The target is a Rieske protein from the Haloarculaceae, a member of a family that uses a 2Fe-2S cluster to transfer electrons. Its binding site is a patch of strands and adjoining loops, and the binder is an 81-residue helical miniprotein.

Target sequence: MSEHKPDAPQETSLHHVAPESEIPEGERRIIEIDGREIAVFNIDGTYHAVLNYCTHQSGPVCEGMVHGIMALDDENELTYTEDEYLSCPWHGWTFDIETGKHTGGTKHRLVKYETEVKDGDVYLVRGN

Starting binder: NLNNFFIFVSSIPFNQPPEEAAKALIQIFKKEYGISLEDILSLLDRYEKGLEKIKDKYPIIYEIYKFKVQKIKEYLRKLNQ

In silico complex, binder last:
Amino acid sequence: MSEHKPDAPQETSLHHVAPESEIPEGERRIIEIDGREIAVFNIDGTYHAVLNYCTHQSGPVCEGMVHGIMALDDENELTYTEDEYLSCPWHGWTFDIETGKHTGGTKHRLVKYETEVKDGDVYLVRGN
Amino acid sequence: NLNNFFIFVSSIPFNQPPEEAAKALIQIFKKEYGISLEDILSLLDRYEKGLEKIKDKYPIIYEIYKFKVQKIKEYLRKLNQ
Repeated sequence: MSEHKPDAPQETSLHHVAPESEIPEGERRIIEIDGREIAVFNIDGTYHAVLNYCTHQSGPVCEGMVHGIMALDDENELTYTEDEYLSCPWHGWTFDIETGKHTGGTKHRLVKYETEVKDGDVYLVRGN
Repeated sequence: NLNNFFIFVSSIPFNQPPEEAAKALIQIFKKEYGISLEDILSLLDRYEKGLEKIKDKYPIIYEIYKFKVQKIKEYLRKLNQ
């Protein structure tokens, strides 16, 4: 029986995604919750949940490439970042996976969800 | 602002026409922030040299960004004449 937490109505709940072993580093797992596709990315041991919906023109952003960008590091050296940016495969719009923000300076932002690791399993924190 | 320039260049979609990308650079960085066209070209040179560091490890990313930057520079050089 799944864990149930009926403390307060209308609050968030946990949705089981997969054991950590089923989402190795550099991989993603796409799940469906309430008619929405959500991808959970493992980037260097941290899980990021993103709605599979590009704000540009509704493209399947989570099917796109995860990569770095050229940017200044903390020492003001131009370097290639870690692979923490996601580019939509339709028109190449690039988003910071951590924040969801469009890197091109618009106000576009991917919808993100919080994740939680509990007893070796990855969970999505549902709030919308 | 300097990091914003490099991040903006990285964010230009691969299929955006280079003339449109160049116009955006001019509008944002020349007209709004006062960076000269010569300095924009110099910053793009620095970006391009930074890409050479990743050519062997990230060849697909290298090719995408290199092509994009080269076409933008080509258009901007015509404006500088």

Every structure and outcome here comes from computational prediction, and no binding has been measured. Each design edits the binder and is compared with the parent, the best design so far.

Q: Binder Lys53 hydrogen-bonds to the backbone of target Leu78, while Tyr65 grazes target His67, Gly68 and Ile69. What do K53L and Y65L do?

A: The design ranks lower. Leu53 rests against target Thr79, and Leu65 has no lasting contact. A leucine side chain cannot donate a hydrogen bond, which may be part of the cost.

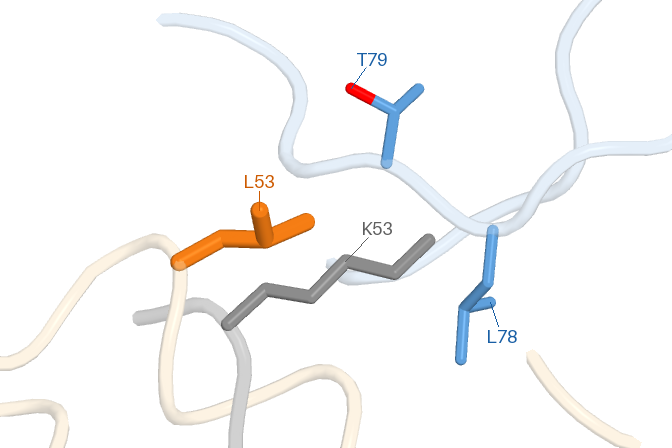
K53L near target Leu78 and Thr79, with the old side chain gray, the new one orange and target residues blue. Here and below, any dashes link polar atoms that lie close in one sampled model; the text goes by what most predictions agree on, which may be fewer bonds.

Q: In the first helix, Ile7 touches target Ile69 and Thr103, and Ser10 touches Ile69 and bonds to the Met70 backbone. How do I7K and S10D fare?

A: This design ranks worse. Asp10 keeps the backbone bond, but Lys7 finds no partner and binder Ser11 loses its hydrogen bonds to target Thr103. Charges may be awkward on this largely nonpolar stretch.

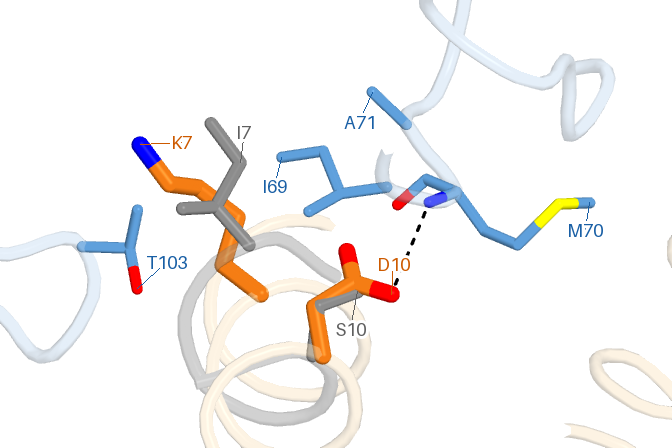
S10D and I7K near target Ile69, Met70 and Thr103.

Q: Binder Phe6 lies against target Leu72 and Leu78, and Pro13 against target Gly92. What follows from F6H and P13V?

A: The design ranks far lower, and the model cannot place it reliably. A polar ring between leucines could be responsible, as could a loop loosened by losing its proline.

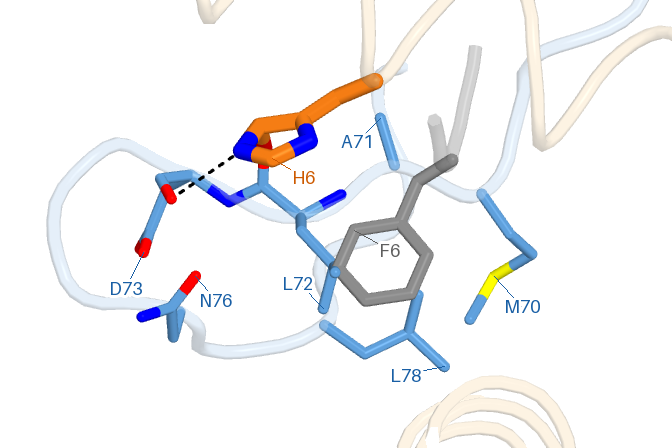
F6H near target Leu72 and Leu78.

Q: Consider N3W, F6W and R46G. Asn3 and Arg46 bond to the backbones of target Leu72 and Asn76 respectively, and Phe6 meets the leucine pair. What happens?

A: It ranks far worse, with no dependable binding position. The edits remove bonding side chains, add bulk and put a flexible glycine in a helix, and any of these might hurt.

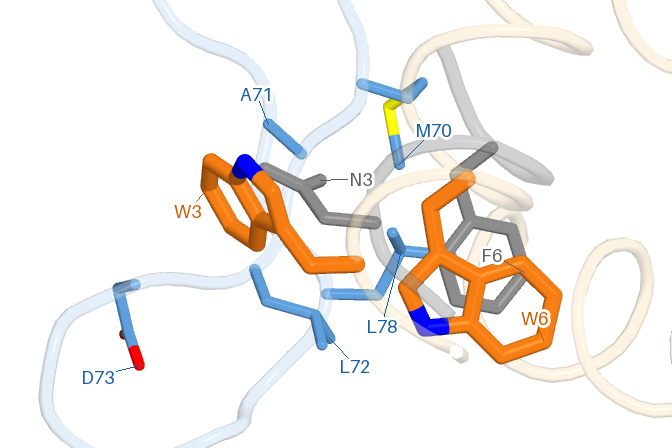
F6W and N3W near target Leu72 and Leu78.

Q: What about R46S and Y65K, replacing the arginine that bonds to target Asn76 and the tyrosine that skims the target around Gly68?

A: The result ranks lower. Ser46 only brushes target Leu78, and Lys65 holds no contact. Serine is probably too short to reach the arginine's partner.

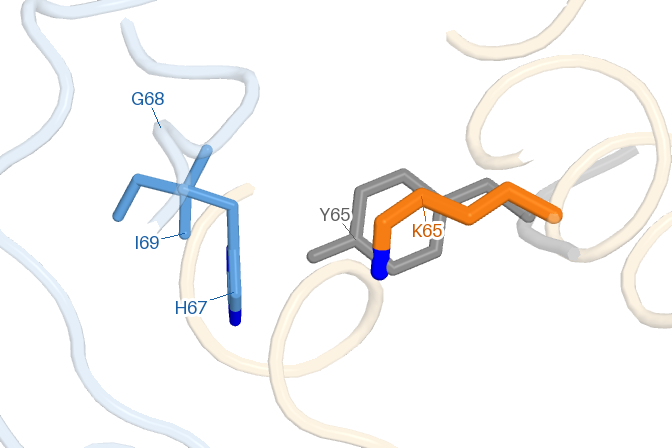
Y65K near target His67, Gly68 and Ile69.

Q: Binder Asn15 lightly touches target Trp90 and His91. What if N15T joins F6W, at the ring beside target Leu72 and Leu78?

A: This pair ranks far lower, and its placement is uncertain. Tryptophan may be too bulky here, though the effects of the two edits cannot be separated.

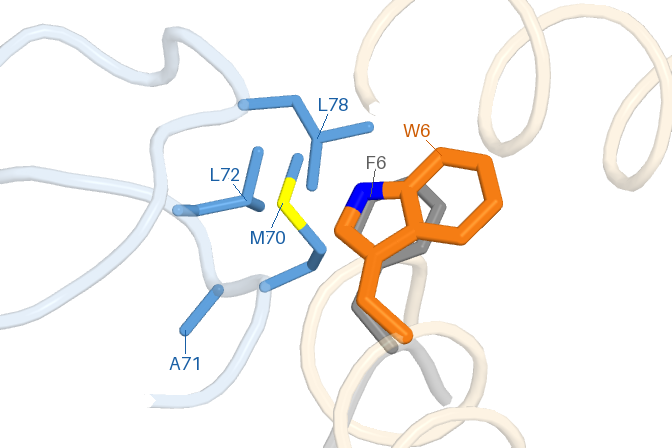
F6W near target Met70, Leu72 and Leu78.

Q: Asn3 bonds to target Leu72, Asn15 skirts target Trp90 and His91, and Ile54 leans on target Tyr80. Where do N3Y, N15I and I54L lead?

A: They give a design that ranks far worse. No trustworthy complex emerges, so contacts cannot explain it, although losing Asn3's bond is one possibility.

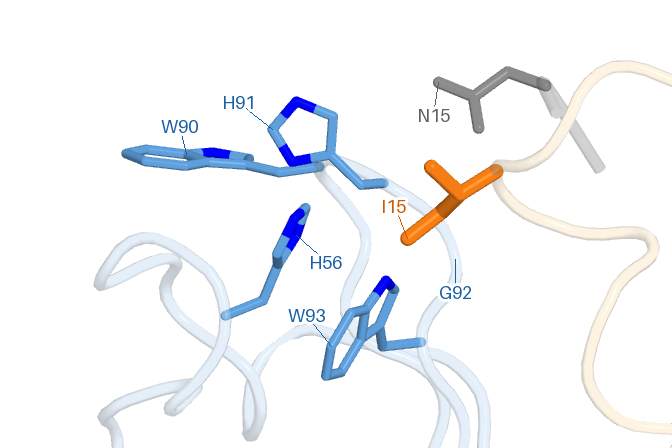
N15I, laid onto the parent's pose, near target Trp90, His91 and Gly92.

Q: Binder Ile7 and Ser10 flank target Ile69, while Ile61 meets target Met65 and Tyr80. How does the interface take I7N, S10Y and I61Y?

A: The design ranks far lower and has no reliable docked position. Tyrosine may simply not fit where a small serine approaches the target's backbone.

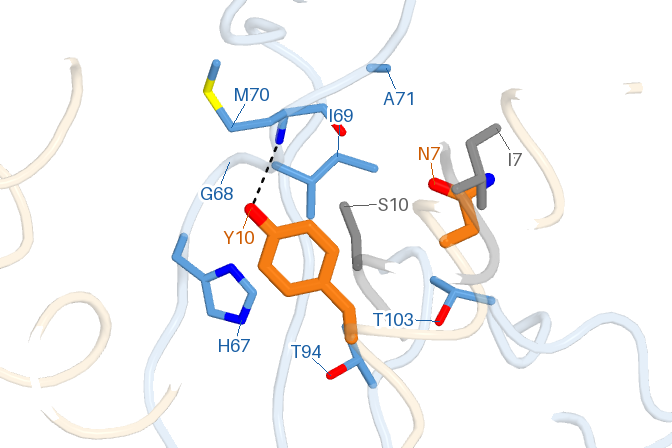
S10Y and I7N near target Ile69, Met70 and Thr103.

Q: Phe14 touches target Gly92, Leu51 touches target Met70, and Lys53 bonds to target Leu78. What comes of F14Y, L51M and K53M?

A: It ranks worse. Both methionines reach target Met70, and Met53 also meets Thr79, but the lysine's bond is gone and Tyr14 merely grazes target Pro89. The added nonpolar contact apparently does not repay those losses.

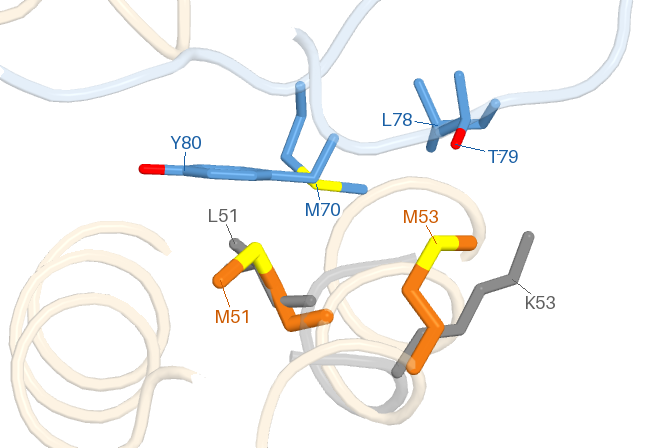
K53M and L51M near target Met70, Leu78 and Thr79.

Q: Binder Ile54 and Tyr58 both rest on target Tyr80. What is the effect of I54S and Y58H?

A: The design ranks higher and becomes the parent. Ser54 still touches Tyr80, while His58 lies against target His67 and bonds to the Val66 backbone. In the binder's loop, Pro13 gains target Trp93, and Phe14 gains target Met65 and Ser87. Smaller side chains may let the binder settle differently, even though Ile7 leaves target Ile69 and Ile61 leaves Tyr80.

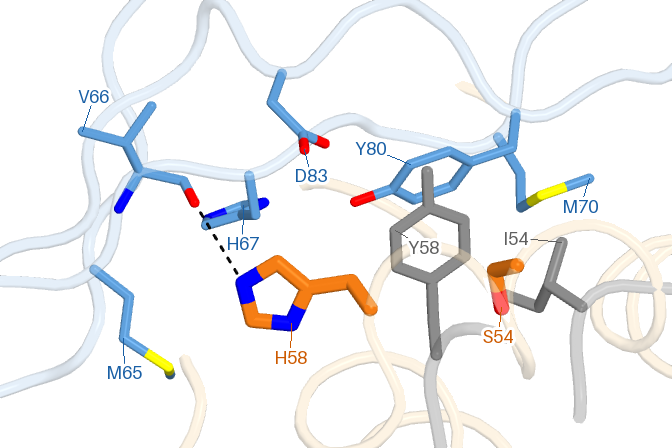
Y58H and I54S near target Val66, His67 and Tyr80.

Q: Leu2 contacts target Leu72, Asn15 now contacts target His91, and Leu41 has no regular partner. How do L2E, N15T and L41F compare?

A: Together they rank far lower. Glu2 loses Leu72, Thr15 hardly reaches His91, and Phe41 makes no lasting contact. Binder Phe14 also loses target Met65 and Ser87, and Lys53 loses its bond. Glutamate is plausibly a poor neighbor for the target's leucine.

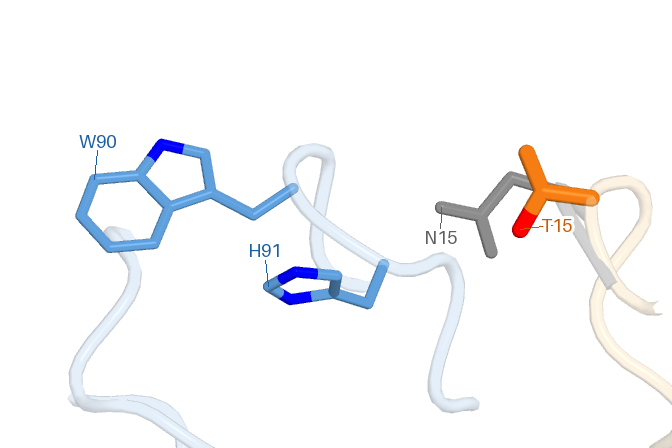
N15T near target Trp90 and His91.

Q: Ser54 sits by target Tyr80, and His58 engages target Val66 and His67. What do S54I and H58F bring?

A: This design ranks far worse. Both new side chains lie on Tyr80, the Val66 bond disappears, and binder Pro13 slips from target Trp93 back to Gly92. The return toward the starting arrangement suggests that this area prefers the smaller, polar pair.

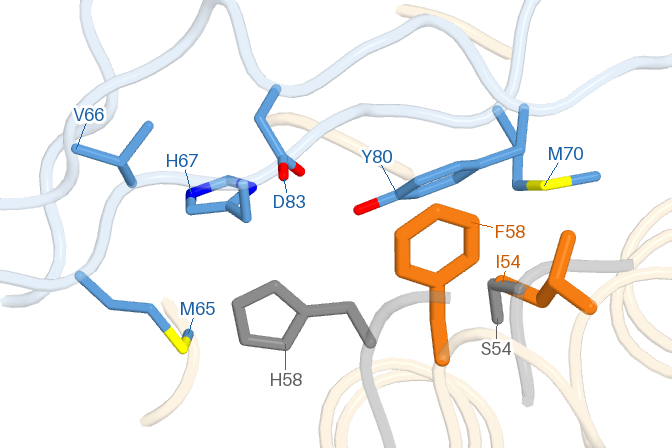
H58F and S54I near target Val66, His67 and Tyr80.

Q: Binder Asn15 touches target His91, and Lys57 touches target Tyr80. What happens with N15T and K57R?

A: The design ranks better, and both edits carry forward. Arg57 keeps Tyr80, bonds to the backbone of target Thr81 and forms a salt bridge with Asp83, a combination suited to arginine's broad, charged tip. Thr15 bonds to the His91 backbone through both its side chain and its own backbone, and binder Phe14 adds a backbone bond there. N15T also appeared in lower-ranking designs, so its value may depend on accompanying edits.

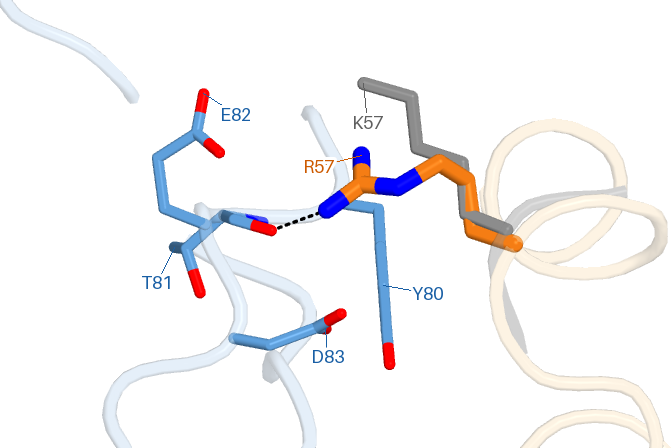
K57R near target Tyr80, Thr81 and Asp83.

Q: Ser11 bonds to target Thr103, Tyr47 covers target Met70, and Arg57 engages target Tyr80, Thr81 and Asp83. What about S11N, Y47L and R57Y?

A: The result ranks far lower, without a credible placement. Tyrosine cannot form the salt bridge, and asparagine may be too long for serine's spot, but neither is tested alone.

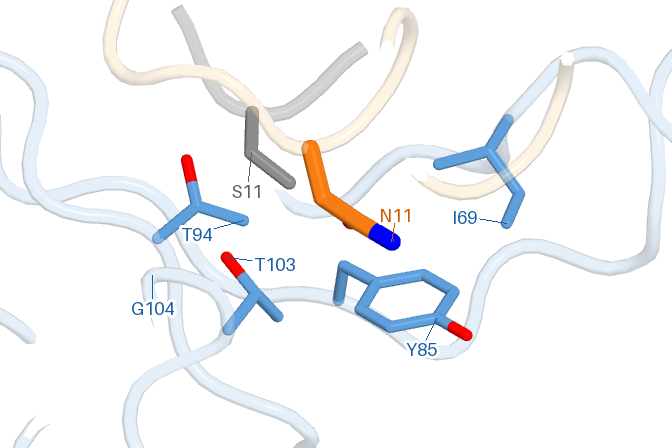
S11N near target Thr103 and Gly104.

Q: Phe6 still meets target Leu72 and Leu78, while Ile64 brushes target Met65. How do F6W and I64L turn out?

A: They rank far worse. Trp6 keeps both leucines, but Leu64 loses touch, binder Leu2 leaves target Leu72, and Phe14 loses its backbone bonds to target His91 and Gly92. The larger ring may nudge the helix out of position.

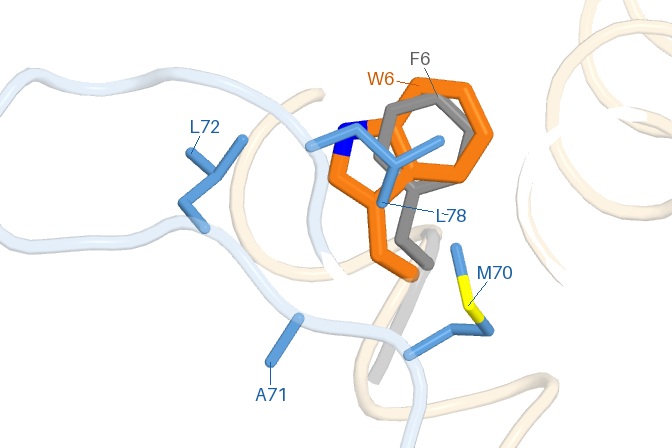
F6W near target Leu72 and Leu78.

Q: Binder Phe8 and Asp56 have no persistent partners, whereas Phe14 touches target Met65, Ser87 and Gly92 and bonds to the His91 and Gly92 backbones. What do F8R, F14W and D56N do?

A: This design ranks higher and is the new parent. Trp14 keeps the same neighbors and the His91 bond, Arg8 grazes target Gly104, and Asn56 stays unengaged. Binder His58 gains target Tyr80 and a hydrogen bond to Asp83, while the Gly92 bond and Thr15's side-chain bond lapse. A broader ring may cover the patch better, or added positive charge may suit this acidic target.

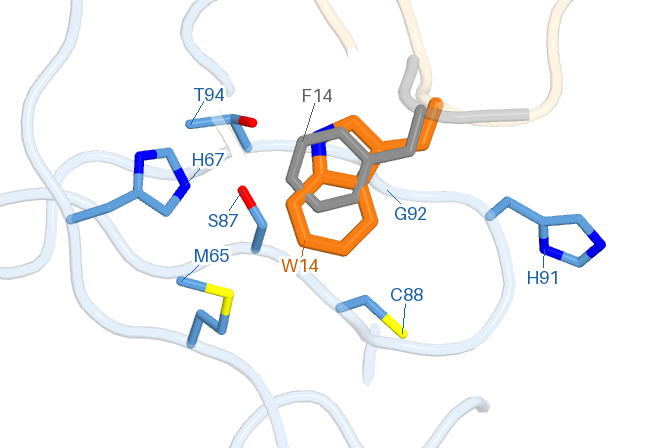
F14W near target Met65, Ser87, His91 and Gly92.

Q: Arg8 skims target Gly104, Ser54 touches target Tyr80, and Arg57 bridges to target Asp83. What if R8F, S54I and R57K restore the starting residues?

A: The design ranks far lower. Phe8 and Ile54 keep their predecessors' contacts, but Lys57 holds none, and binder Lys53 loses its bond to target Leu78. Positive charge alone seems insufficient at position 57, although isoleucine's bulk may contribute too.

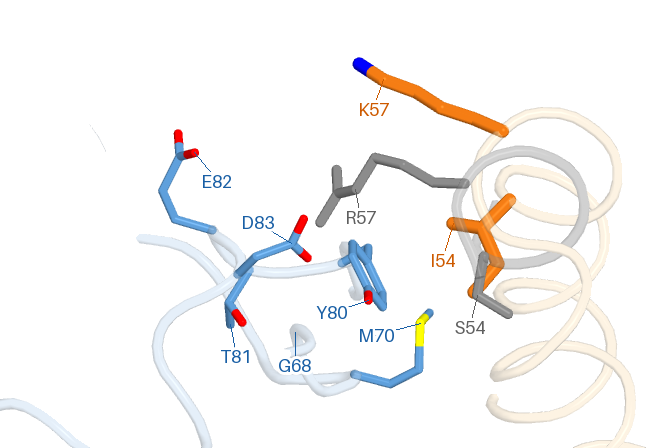
R57K and S54I near target Tyr80, Thr81 and Asp83.

Q: Phe6 adjoins the target's leucine pair, and Ile61 spans target Met65 and His67. How do F6Y and I61M fare?

A: The pair ranks worse. Tyr6 retains both leucines, but Met61 keeps only His67, and binder His58 loses target Tyr80 and Asp83. Isoleucine's branched shape may help support this corner.

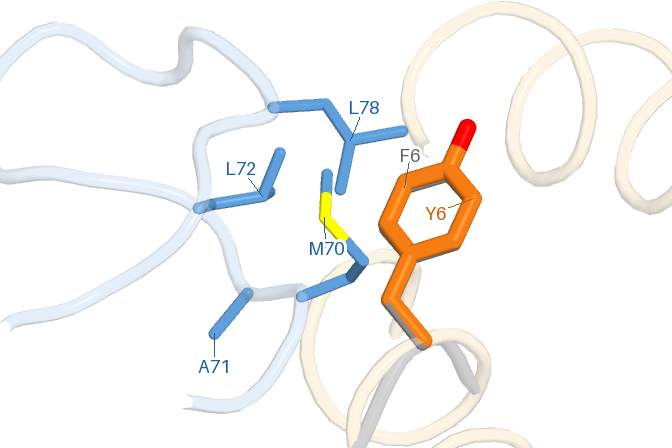
F6Y near target Leu72 and Leu78.

Q: Ile12 grazes target Gly92, Thr15 shares a backbone bond with target His91, and Ile61 meets target Met65 and His67. What results from I12L, T15N and I61V?

A: It ranks lower. Leu12 changes little, Asn15 bonds to the backbone of target Trp90 instead, and Val61 loses Met65. Binder Arg57 gains a salt bridge to target Glu82, but His58 loses Asp83. Both replacements for Ile61 in this parent accompany those Met65 and Asp83 losses, hinting that its fit matters.

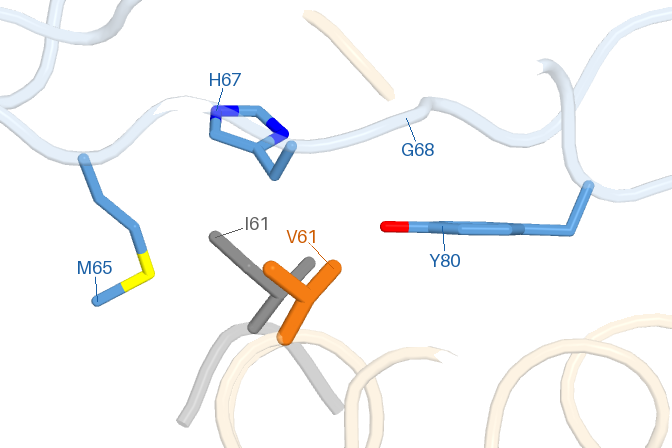
I61V near target Met65 and His67.

The best design carries F8R, F14W, N15T, I54S, D56N, K57R and Y58H. It ranks far better than the start, and its interface is predicted with confidence.

Final binder: NLNNFFIRVSSIPWTQPPEEAAKALIQIFKKEYGISLEDILSLLDRYEKGLEKSKNRHPIIYEIYKFKVQKIKEYLRKLNQ

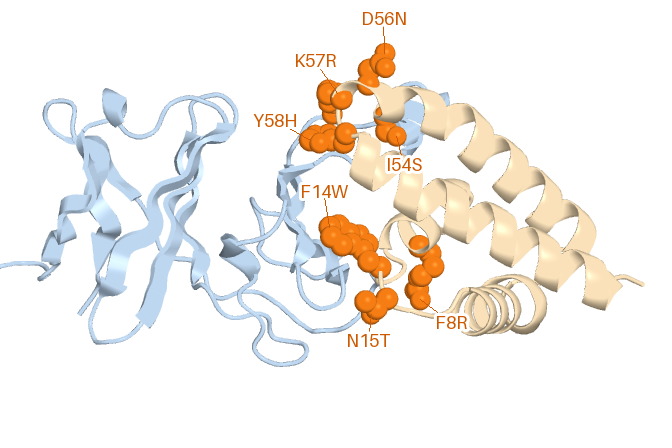
The final complex, with the target pale blue, the binder pale orange and the changed side chains as orange spheres.

Because edits always came in groups, the preferences at single positions remain inferences. On the first helix, the predictions favor nonpolar Leu2 and Phe6 at the target's Leu72 and Leu78 patch, with compact, polar Asn3, Ser10 and Ser11 bonding to target Leu72, Met70 and Thr103. In the following loop, they favor Pro13 against target Trp93, a large aromatic at 14 over Met65, Ser87 and Gly92, and Thr15 pairing with the His91 backbone.

Farther along the binder, they favor hydrophobic Tyr47 and Leu51 on target Met70, and Lys53 donating a bond to the Leu78 backbone. Around target Tyr80 and Asp83, they favor a small residue at 54, arginine at 57 and histidine at 58, with Ile60 and Ile61 covering target Met65 nearby. They disfavor replacing Phe6, adding charge at 2, crowding the first helix's serines, and trading hydrogen-bonding side chains at 53 or 58 for nonpolar ones.